User: Which surface of the target, a bacterial four-helix bundle protein, does this minibinder cover?

Target: MRNFEELDIWKQGCQLAIDLYGVTEKEPFTKDFGLRDQIRRSAVSIPSNISEKKERETVKELVRYLYISKGSAGELKTHLYIAQQIGYLDVAAYSDFAGRVTTLAKQIGGFIRKLKGTHATELADHNE

Starting binder: DEEEEEEELLDLSFLNDDEFRKFIKKFRKMAIKQAKDILKNSDDEKERRFARRLFKLAKALRKY

This is the structural model for those sequences.
């Protein structure tokens, strides 16, 4: 991880994925491997694209991976909504997970904006 | 610049299978490294519990 904020976001993503693996281990998810796997895949993709080792590349590539992570958060919310609508999650569980995903997505978005601001400032210092 | 970002956003077909497997392999390595580091360096039981659960997640992801 390149800084403390990034590590904290990564750890939150890991905890969310861990919790969702636990929830999707139980009925009725054991009867719908398709939706279970979609939830799990989307959840793990959030922290997977915040990996410290990928951050040896350019700032543009880092921002790209963060956008992919944010997109995965949106996909996860959609799968959780479907799970609630078909009765696999009650409203309380859906609201809890959806809120956590939303908070995480906002933190990723803020990190993207901070990186873009820093990159623009550096370019301005050299060219403008 | 902005066009490169738009290409990435448009390319958000939400990870094809090959991209997903690649990211999962890298994630598993980082997760294991972080979990080992926490268990070596932390006396905080909440952190140690997180590390143990992180190992379990990394193990579950071996199927990819």
């Amino acid at each position: 991880m390149r800084n403390f904020e990034e590590l904290d976001i990564w750890k939150q993503g890991c905890q969310l994925a861990i919790d969702l693996y636990g929830v999707t281990e139980k009925e009725p998810f054991t009867k719908d491997f398709g939706l279970r796997d979609q939830i799990r895949r989307s959840a793990v993709s959030i922290p997977s694209n915040i990996s410290e080792k990928k951050e040896r590349e350019t700032v543009k590539e880092l921002v790209r991976y963060l956008y992919i992570s944010k997109g995965s958060a949106g996909e996860l919310k959609t799968h959780l909504y479907i799970a609630q609508q078909i009765g696999y999650l009650d409203v309380a569980a859906y609201s809890d997970f959806a809120g956590r995903v939303t908070t995480l997505a906002k933190q990723i978005g803020g990190f993207i904006r901070k990186l873009k601001g820093t990159h623009a400032t550096e370019l301005a210092d050299h060219n403008e | 610049d902005e066009e490169e970002e738009e290409e990435e956003l448009l390319d958000l077909s939400f990870l094809n299978d090959d991209e997903f497997r690649k990211f999962i392999k890298k994630f598993r390595k980082m997760a294991i490294k972080q979990a080992k580091d926490i268990l070596k360096n932390s006396d905080d039981e909440k952190e140690r519990r997180f590390a143990r659960r992180l190992f379990k997640l990394a193990k579950a992801l071996r199927k990819y």

Expert: It covers a helical face that includes target Trp10, Cys14, Ile18, Arg41 and Val44. The binder's two helices lie there, while its leading loop reaches target Tyr67 and Ile68. All structures and binding effects here are computed, not measured.

User: Binder Phe20, in helix 1, rests on target Arg41. Would I regret ordering Phe20 to Asp?

Expert: Probably; predicted binding gets far worse. No reliable pose emerges, suggesting that an opposite charge cannot replace the ring against that arginine.

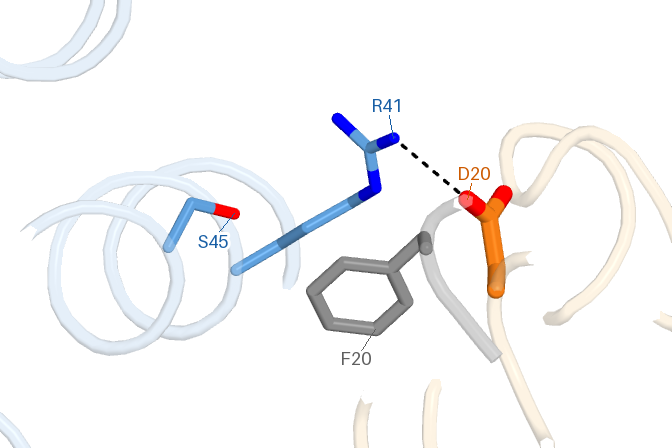
Phe20 to Asp near target Arg41 and Ser45, with the old side chain gray, the new orange and target residues blue. Each close-up shows one of several predicted models, with close polar atoms joined by dashes; the text follows the consensus of the predictions, so the two can differ.

User: Loop residue Phe14 touches target Glu75. Does Phe14 to Gly sacrifice binding strength?

Expert: Yes, predicted strength falls sharply. The binder's placement becomes uncertain, perhaps because glycine removes packing and loosens the loop.

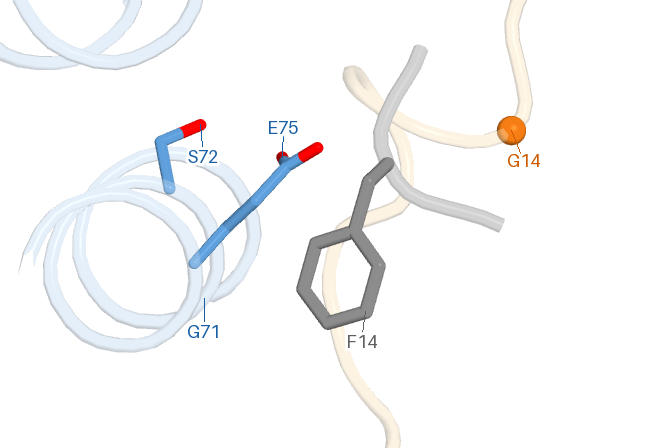
Phe14 to Gly, overlaid on the earlier pose, near target Glu75.

User: Glu8 grazes target Arg64, Lys63 grazes target Asp37, and Phe27 nestles among target Trp10, Cys14, Val44, Pro47 and Ser48. How would Glu8 to Leu, Phe27 to Tyr and Lys63 to Gly change the interaction?

Expert: They are expected to weaken it greatly, leaving no dependable pose. Burying a hydroxyl in that mostly nonpolar pocket may be costly, but no edit is isolated.

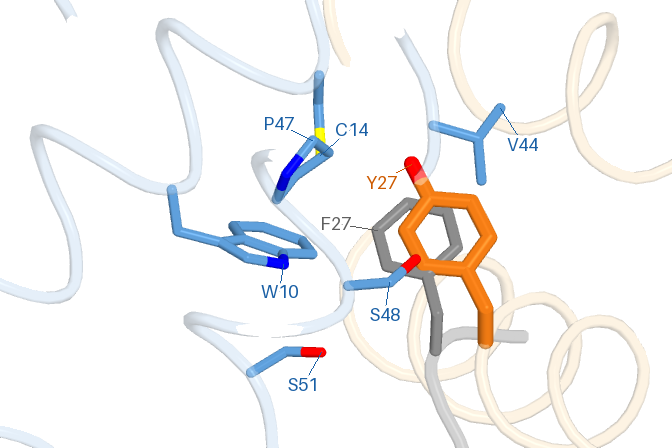
Phe27 to Tyr among target Trp10, Cys14 and Val44.

User: Leu57, in helix 2, meets target Ile18 and Tyr21. What does Leu57 to Arg do to affinity?

Expert: It greatly reduces predicted affinity. The binder finds no convincing position, probably because this greasy patch accommodates charge poorly.

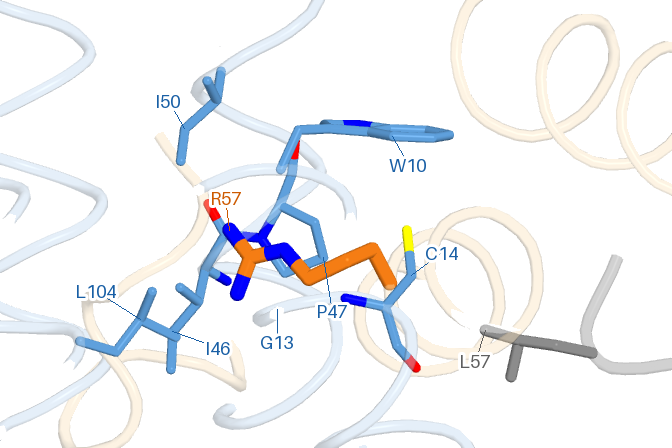
Leu57 to Arg, overlaid on the earlier pose, with target Trp10, Cys14 and Pro47.

User: Phe20 contacts target Arg41, Ile24 contacts target Val44, and Lys26 has no consistent partner. Do Phe20 to Trp, Ile24 to Leu and Lys26 to Asp favour complex formation?

Expert: They disfavour it in the model. Trp20 keeps the arginine contact, but Leu24 only skims the valine. The binder shifts, losing loop contacts with target Lys116 and Tyr67, possibly because the new shapes fit less well.

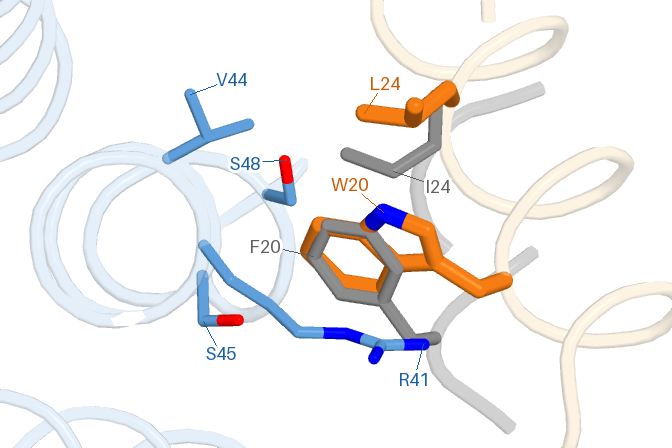
Phe20 to Trp and Ile24 to Leu beside target Arg41 and Val44.

User: Is Phe20 to Gln, again at target Arg41, beneficial, detrimental or neutral?

Expert: Detrimental, by prediction. Gln20 still touches the arginine and adds a hydrogen bond to it, so the flat phenyl ring seems worth more than that bond.

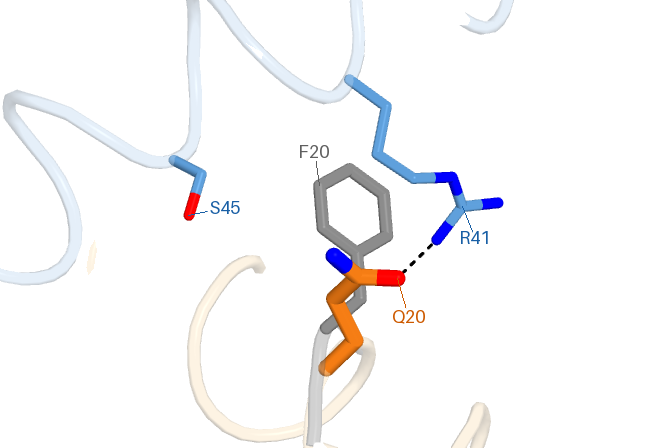
Phe20 to Gln beside target Arg41 and Ser45.

User: In the loop, Glu8 skims target Arg64, Leu9 touches target Tyr67, and Leu12 touches target Tyr67 and Ile68. Would I regret Glu8 to Tyr, Leu9 to Val and Leu12 to Met?

Expert: Probably; modelled binding is much worse, with no trustworthy pose. Loop packing may be disturbed, though the responsible edit is unclear.

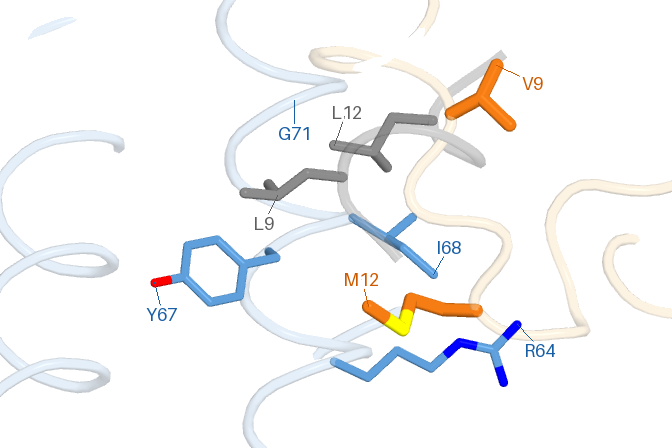
Leu12 to Met and Leu9 to Val, overlaid on the earlier pose, near target Tyr67 and Ile68.

User: Does Phe14 to Tyr, at the contact with target Glu75, sacrifice strength?

Expert: Yes, the predicted loss is large and the placement uncertain. Since glycine also fares badly, this position may prefer a ring without a polar tip.

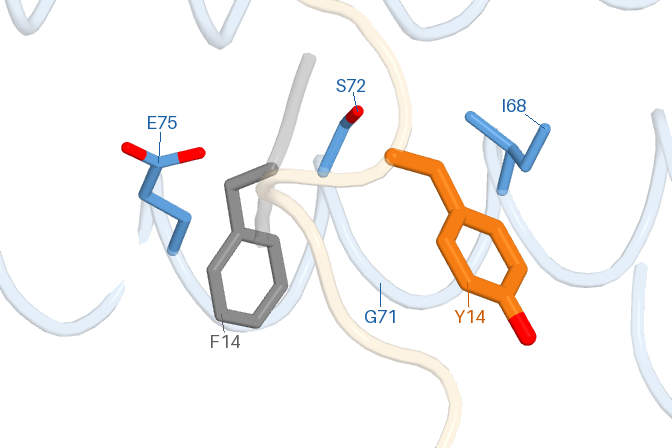
Phe14 to Tyr, overlaid on the earlier pose, near target Ile68 and Glu75.

User: Glu5 forms a salt bridge with target Lys116, Phe27 fills the pocket by target Trp10, and Leu61 meets target Val44. How would Glu5 to Gln, Phe27 to Thr and Leu61 to Ile change the interaction?

Expert: They weaken it severely in the prediction, and no clear pose remains. Threonine plausibly underfills the pocket, though the other edits may contribute.

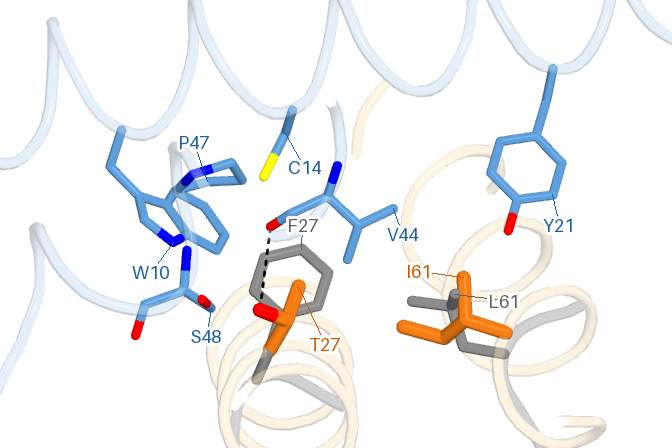
Phe27 to Thr and Leu61 to Ile with target Trp10, Tyr21 and Val44.

User: Gln34, in helix 1, leans on target Trp10. What does Gln34 to Trp do to affinity?

Expert: Computed affinity drops steeply. No reliable arrangement appears, perhaps because there is no room for a second indole.

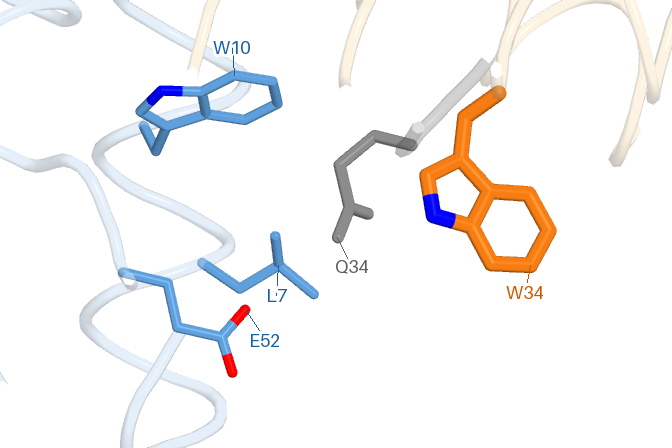
Gln34 to Trp, overlaid on the earlier pose, near target Leu7 and Trp10.

User: Leu12 touches target Tyr67 and Ile68, Phe23 touches target Asn49 and Tyr65, and Ala31 grazes target Trp10. Do Leu12 to Ile, Phe23 to His and Ala31 to Glu favour complex formation?

Expert: It is predicted to be strongly disfavoured, with the pose unresolved. Added polarity near the target's aromatic rings is one possible cause.

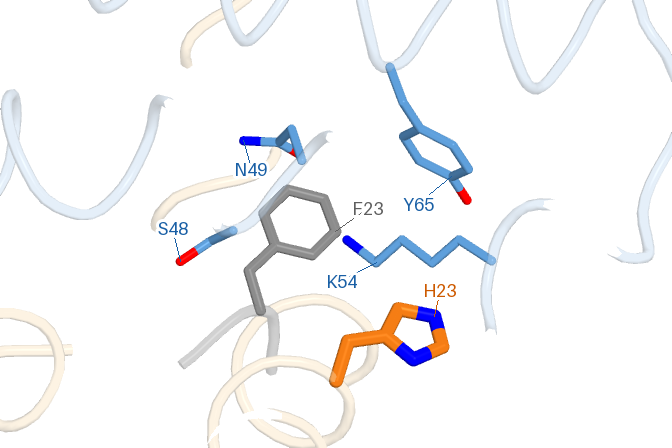
Phe23 to His, overlaid on the earlier pose, near target Asn49 and Tyr65.

User: Phe27, Met30 and Gln34 all contact target Trp10, with Met30 also reaching target Met1, Ser51 and Glu52. Which label fits Phe27 to His, Met30 to Pro and Gln34 to Phe?

Expert: Highly detrimental in the model, which cannot place the binder with confidence. Proline may distort helix 1 while the other edits upset its packing.

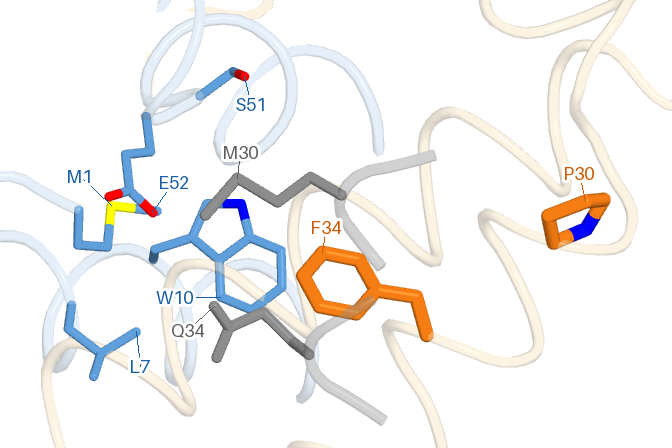
Gln34 to Phe and Met30 to Pro, overlaid on the earlier pose, near target Trp10 and Ser51.

User: Arg53, in helix 2, lies against target Ile18. Would I regret Arg53 to Gly?

Expert: No, predicted binding improves, and this variant replaces the starting design as the running best. Gly53 hardly reaches the isoleucine, so the contacts do not explain the gain.

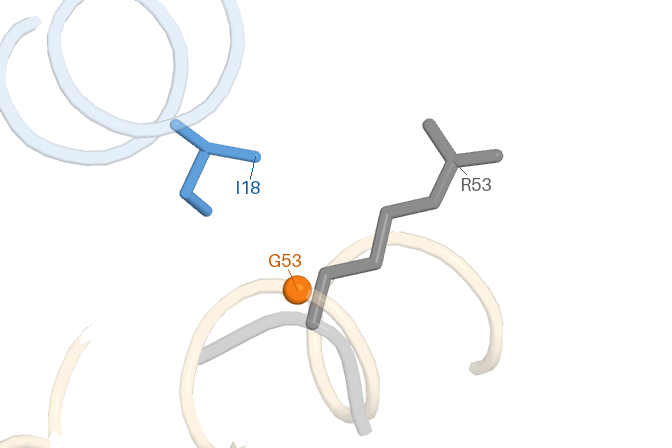
Arg53 to Gly beside target Ile18.

User: Leu9 touches target Tyr67, while Ile24 and Leu61 share target Val44. Do Leu9 to Met, Ile24 to Leu and Leu61 to Phe sacrifice strength?

Expert: Yes, predicted strength falls greatly. Met9 moves to target Gly74, Leu24 keeps the valine, and Phe61 spans target Tyr21, Arg40 and Val44. The binder shifts and loses its salt bridge to target Lys116, so the added contacts may reflect crowding.

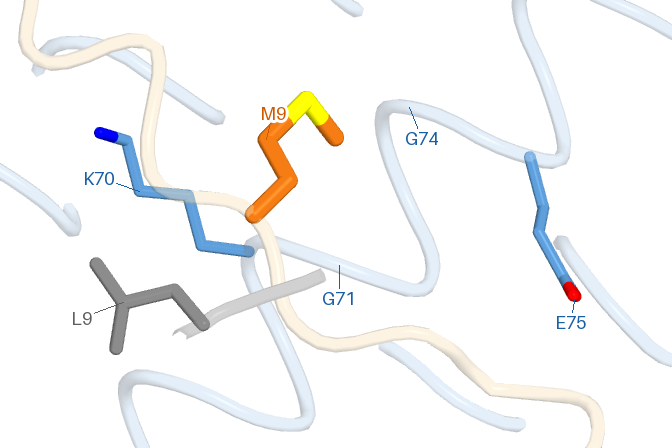
Leu9 to Met near target Gly74, with the old binder overlaid on the new pose.

User: Asp17 pairs with target Arg41, Phe20 now touches target Arg41 and Val44, and Met30 touches target Met1, Trp10 and Ser51. Do Asp17 to Asn, Phe20 to Tyr and Met30 to Ser favour complex formation?

Expert: They are predicted to disfavour it. In a shifted pose, Asn17 loses the salt bridge, Tyr20 keeps only the arginine, and Ser30 just brushes the tryptophan. Lost charge pairing and thinner packing could both matter.

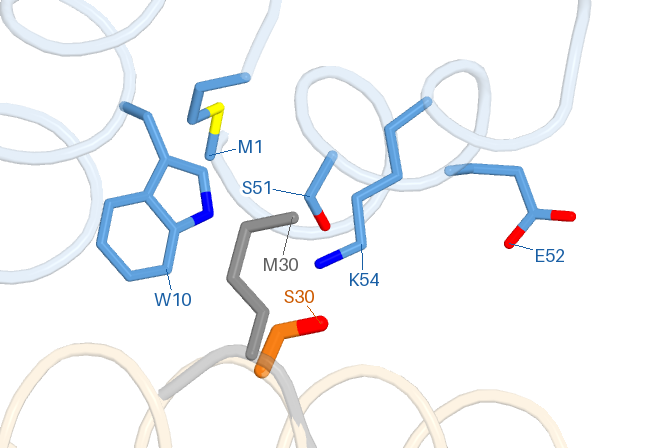
Met30 to Ser near target Met1, Trp10 and Ser51.

User: Leu12 now rests on target Arg64, Ala60 meets target Tyr21, and Tyr64 skims target Arg41. Which label fits Leu12 to Phe, Ala60 to Arg and Tyr64 to Glu?

Expert: Detrimental, as modelled. Arg60 keeps its contact and adds a salt bridge to target Glu25, but Phe12 only grazes target Ile68 and Glu64 has no lasting partner. The bridge apparently cannot offset the other changes.

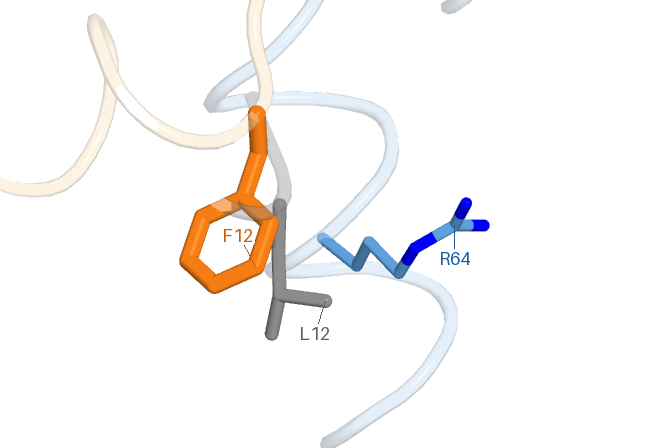
Leu12 to Phe near target Arg64.

User: Ser13 brushes target Ile68, Met30 contacts target Met1, Trp10 and Ser51, and Tyr64 skims target Arg41. Would I regret Ser13 to Gly, Met30 to Tyr and Tyr64 to Gln?

Expert: No, computed binding improves, making this the running best. Tyr30 lies against target Trp10 and Ser51, Gln64 hydrogen-bonds to target Tyr21, and Gly13 grazes target Gln38 and Arg41. The pose shifts, pairing binder Lys26 with target Glu52 but bringing binder Asp11 near the like-charged target Glu75 and breaking the bridge to target Lys116. Aromatic packing and the new polar contacts may share the credit.

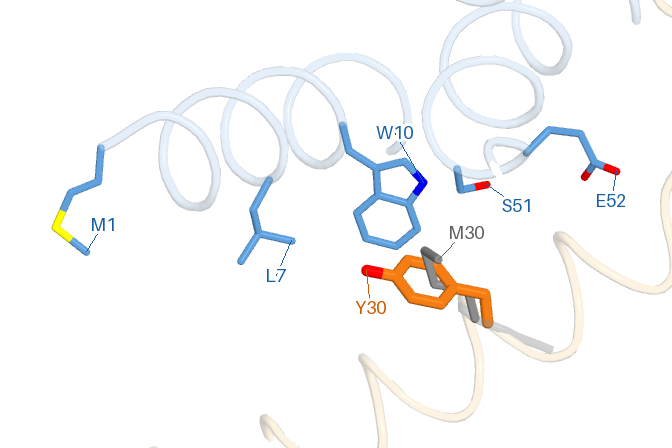
Met30 to Tyr beside target Trp10 and Ser51.

User: Phe50, in helix 2, covers target Trp10, Lys11, Cys14, Gln15 and Ile18. Does Phe50 to Ser sacrifice strength?

Expert: Yes, a large loss is predicted, with no credible pose. Serine is probably too small and polar to cover that broad patch.

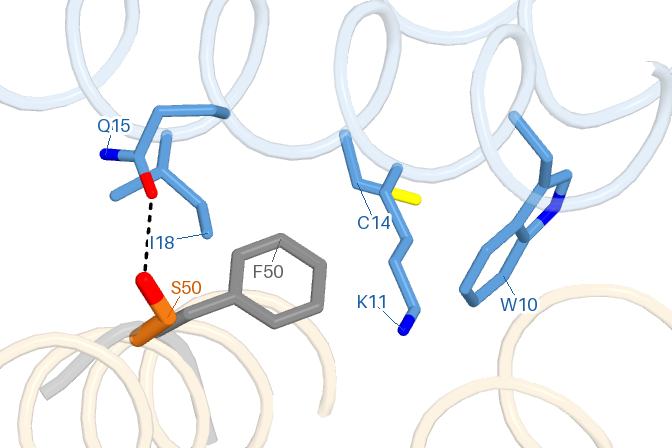
Phe50 to Ser near target Lys11, Cys14 and Ile18.

User: Leu12 now touches target Ser45, Phe23 lacks a stable partner, and Lys26 pairs with target Glu52 while close to target Lys54. How would Leu12 to Pro, Phe23 to Ile and Lys26 to Arg change the interaction?

Expert: They are expected to strengthen it, giving a new running best. The binder shifts, with Pro12 on target Tyr67 and Ile23 against target Ser48, Glu52 and Tyr65. Arg26 keeps the salt bridge, and the like-charge encounters at target Lys54 and Glu75 disappear. Better packing and less repulsion may both help.

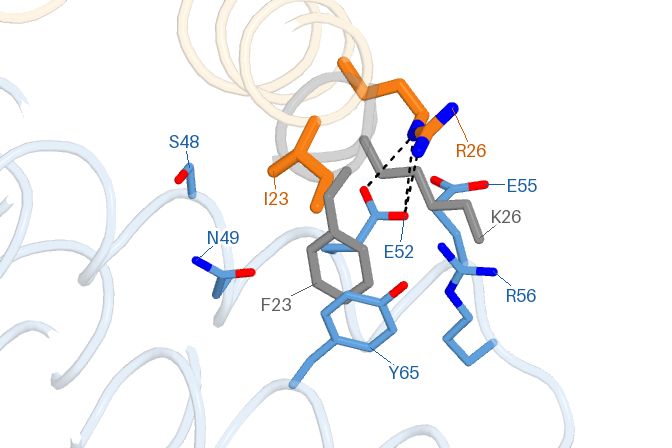
Phe23 to Ile and Lys26 to Arg near target Ser48, Glu52 and Tyr65, with the old binder overlaid on the new pose.

User: Which design is best overall?

Expert: That latest variant, predicted to bind far better than the start. It carries Leu12 to Pro, Ser13 to Gly, Phe23 to Ile, Lys26 to Arg, Met30 to Tyr, Arg53 to Gly and Tyr64 to Gln.

Final binder: DEEEEEEELLDPGFLNDDEFRKIIKRFRKYAIKQAKDILKNSDDEKERRFARGLFKLAKALRKQ

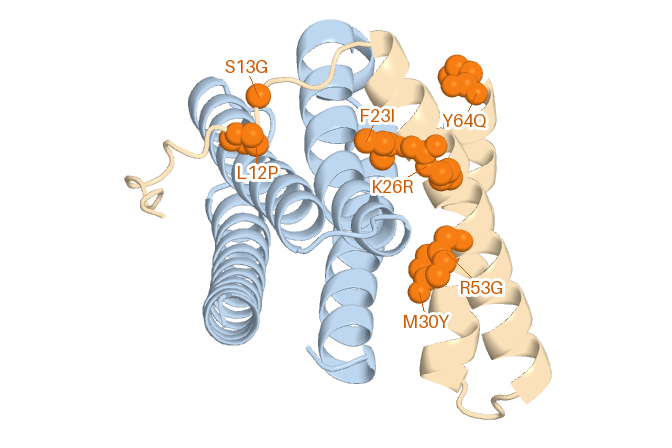
The final complex, with the target pale blue, the binder pale orange and changed side chains as orange spheres.

User: What does this target want from a binder?

Expert: The predictions favour a closely fitted nonpolar core. Binder Phe27 fills the pocket by target Trp10 and Val44, binder Phe50, Leu54 and Leu57 cover the stretch from target Trp10 to Tyr21, and binder Ile24 and Leu61 meet target Val44. Against target Arg41, they prefer phenylalanine at binder position 20.

Around that core they favour binder Gly53 and, with support only from combined edits, proline at 12, a branched aliphatic at 23, an aromatic at 30 and a positive charge at 26 facing target Glu52.

They argue against shrinking binder Phe50, putting arginine at 57 or tryptophan at 34, and making position 20 polar. Binder Phe14 also seems worth keeping, although it is not among the final contacts. Every variant replacing Phe27 fares far worse, though always alongside other edits.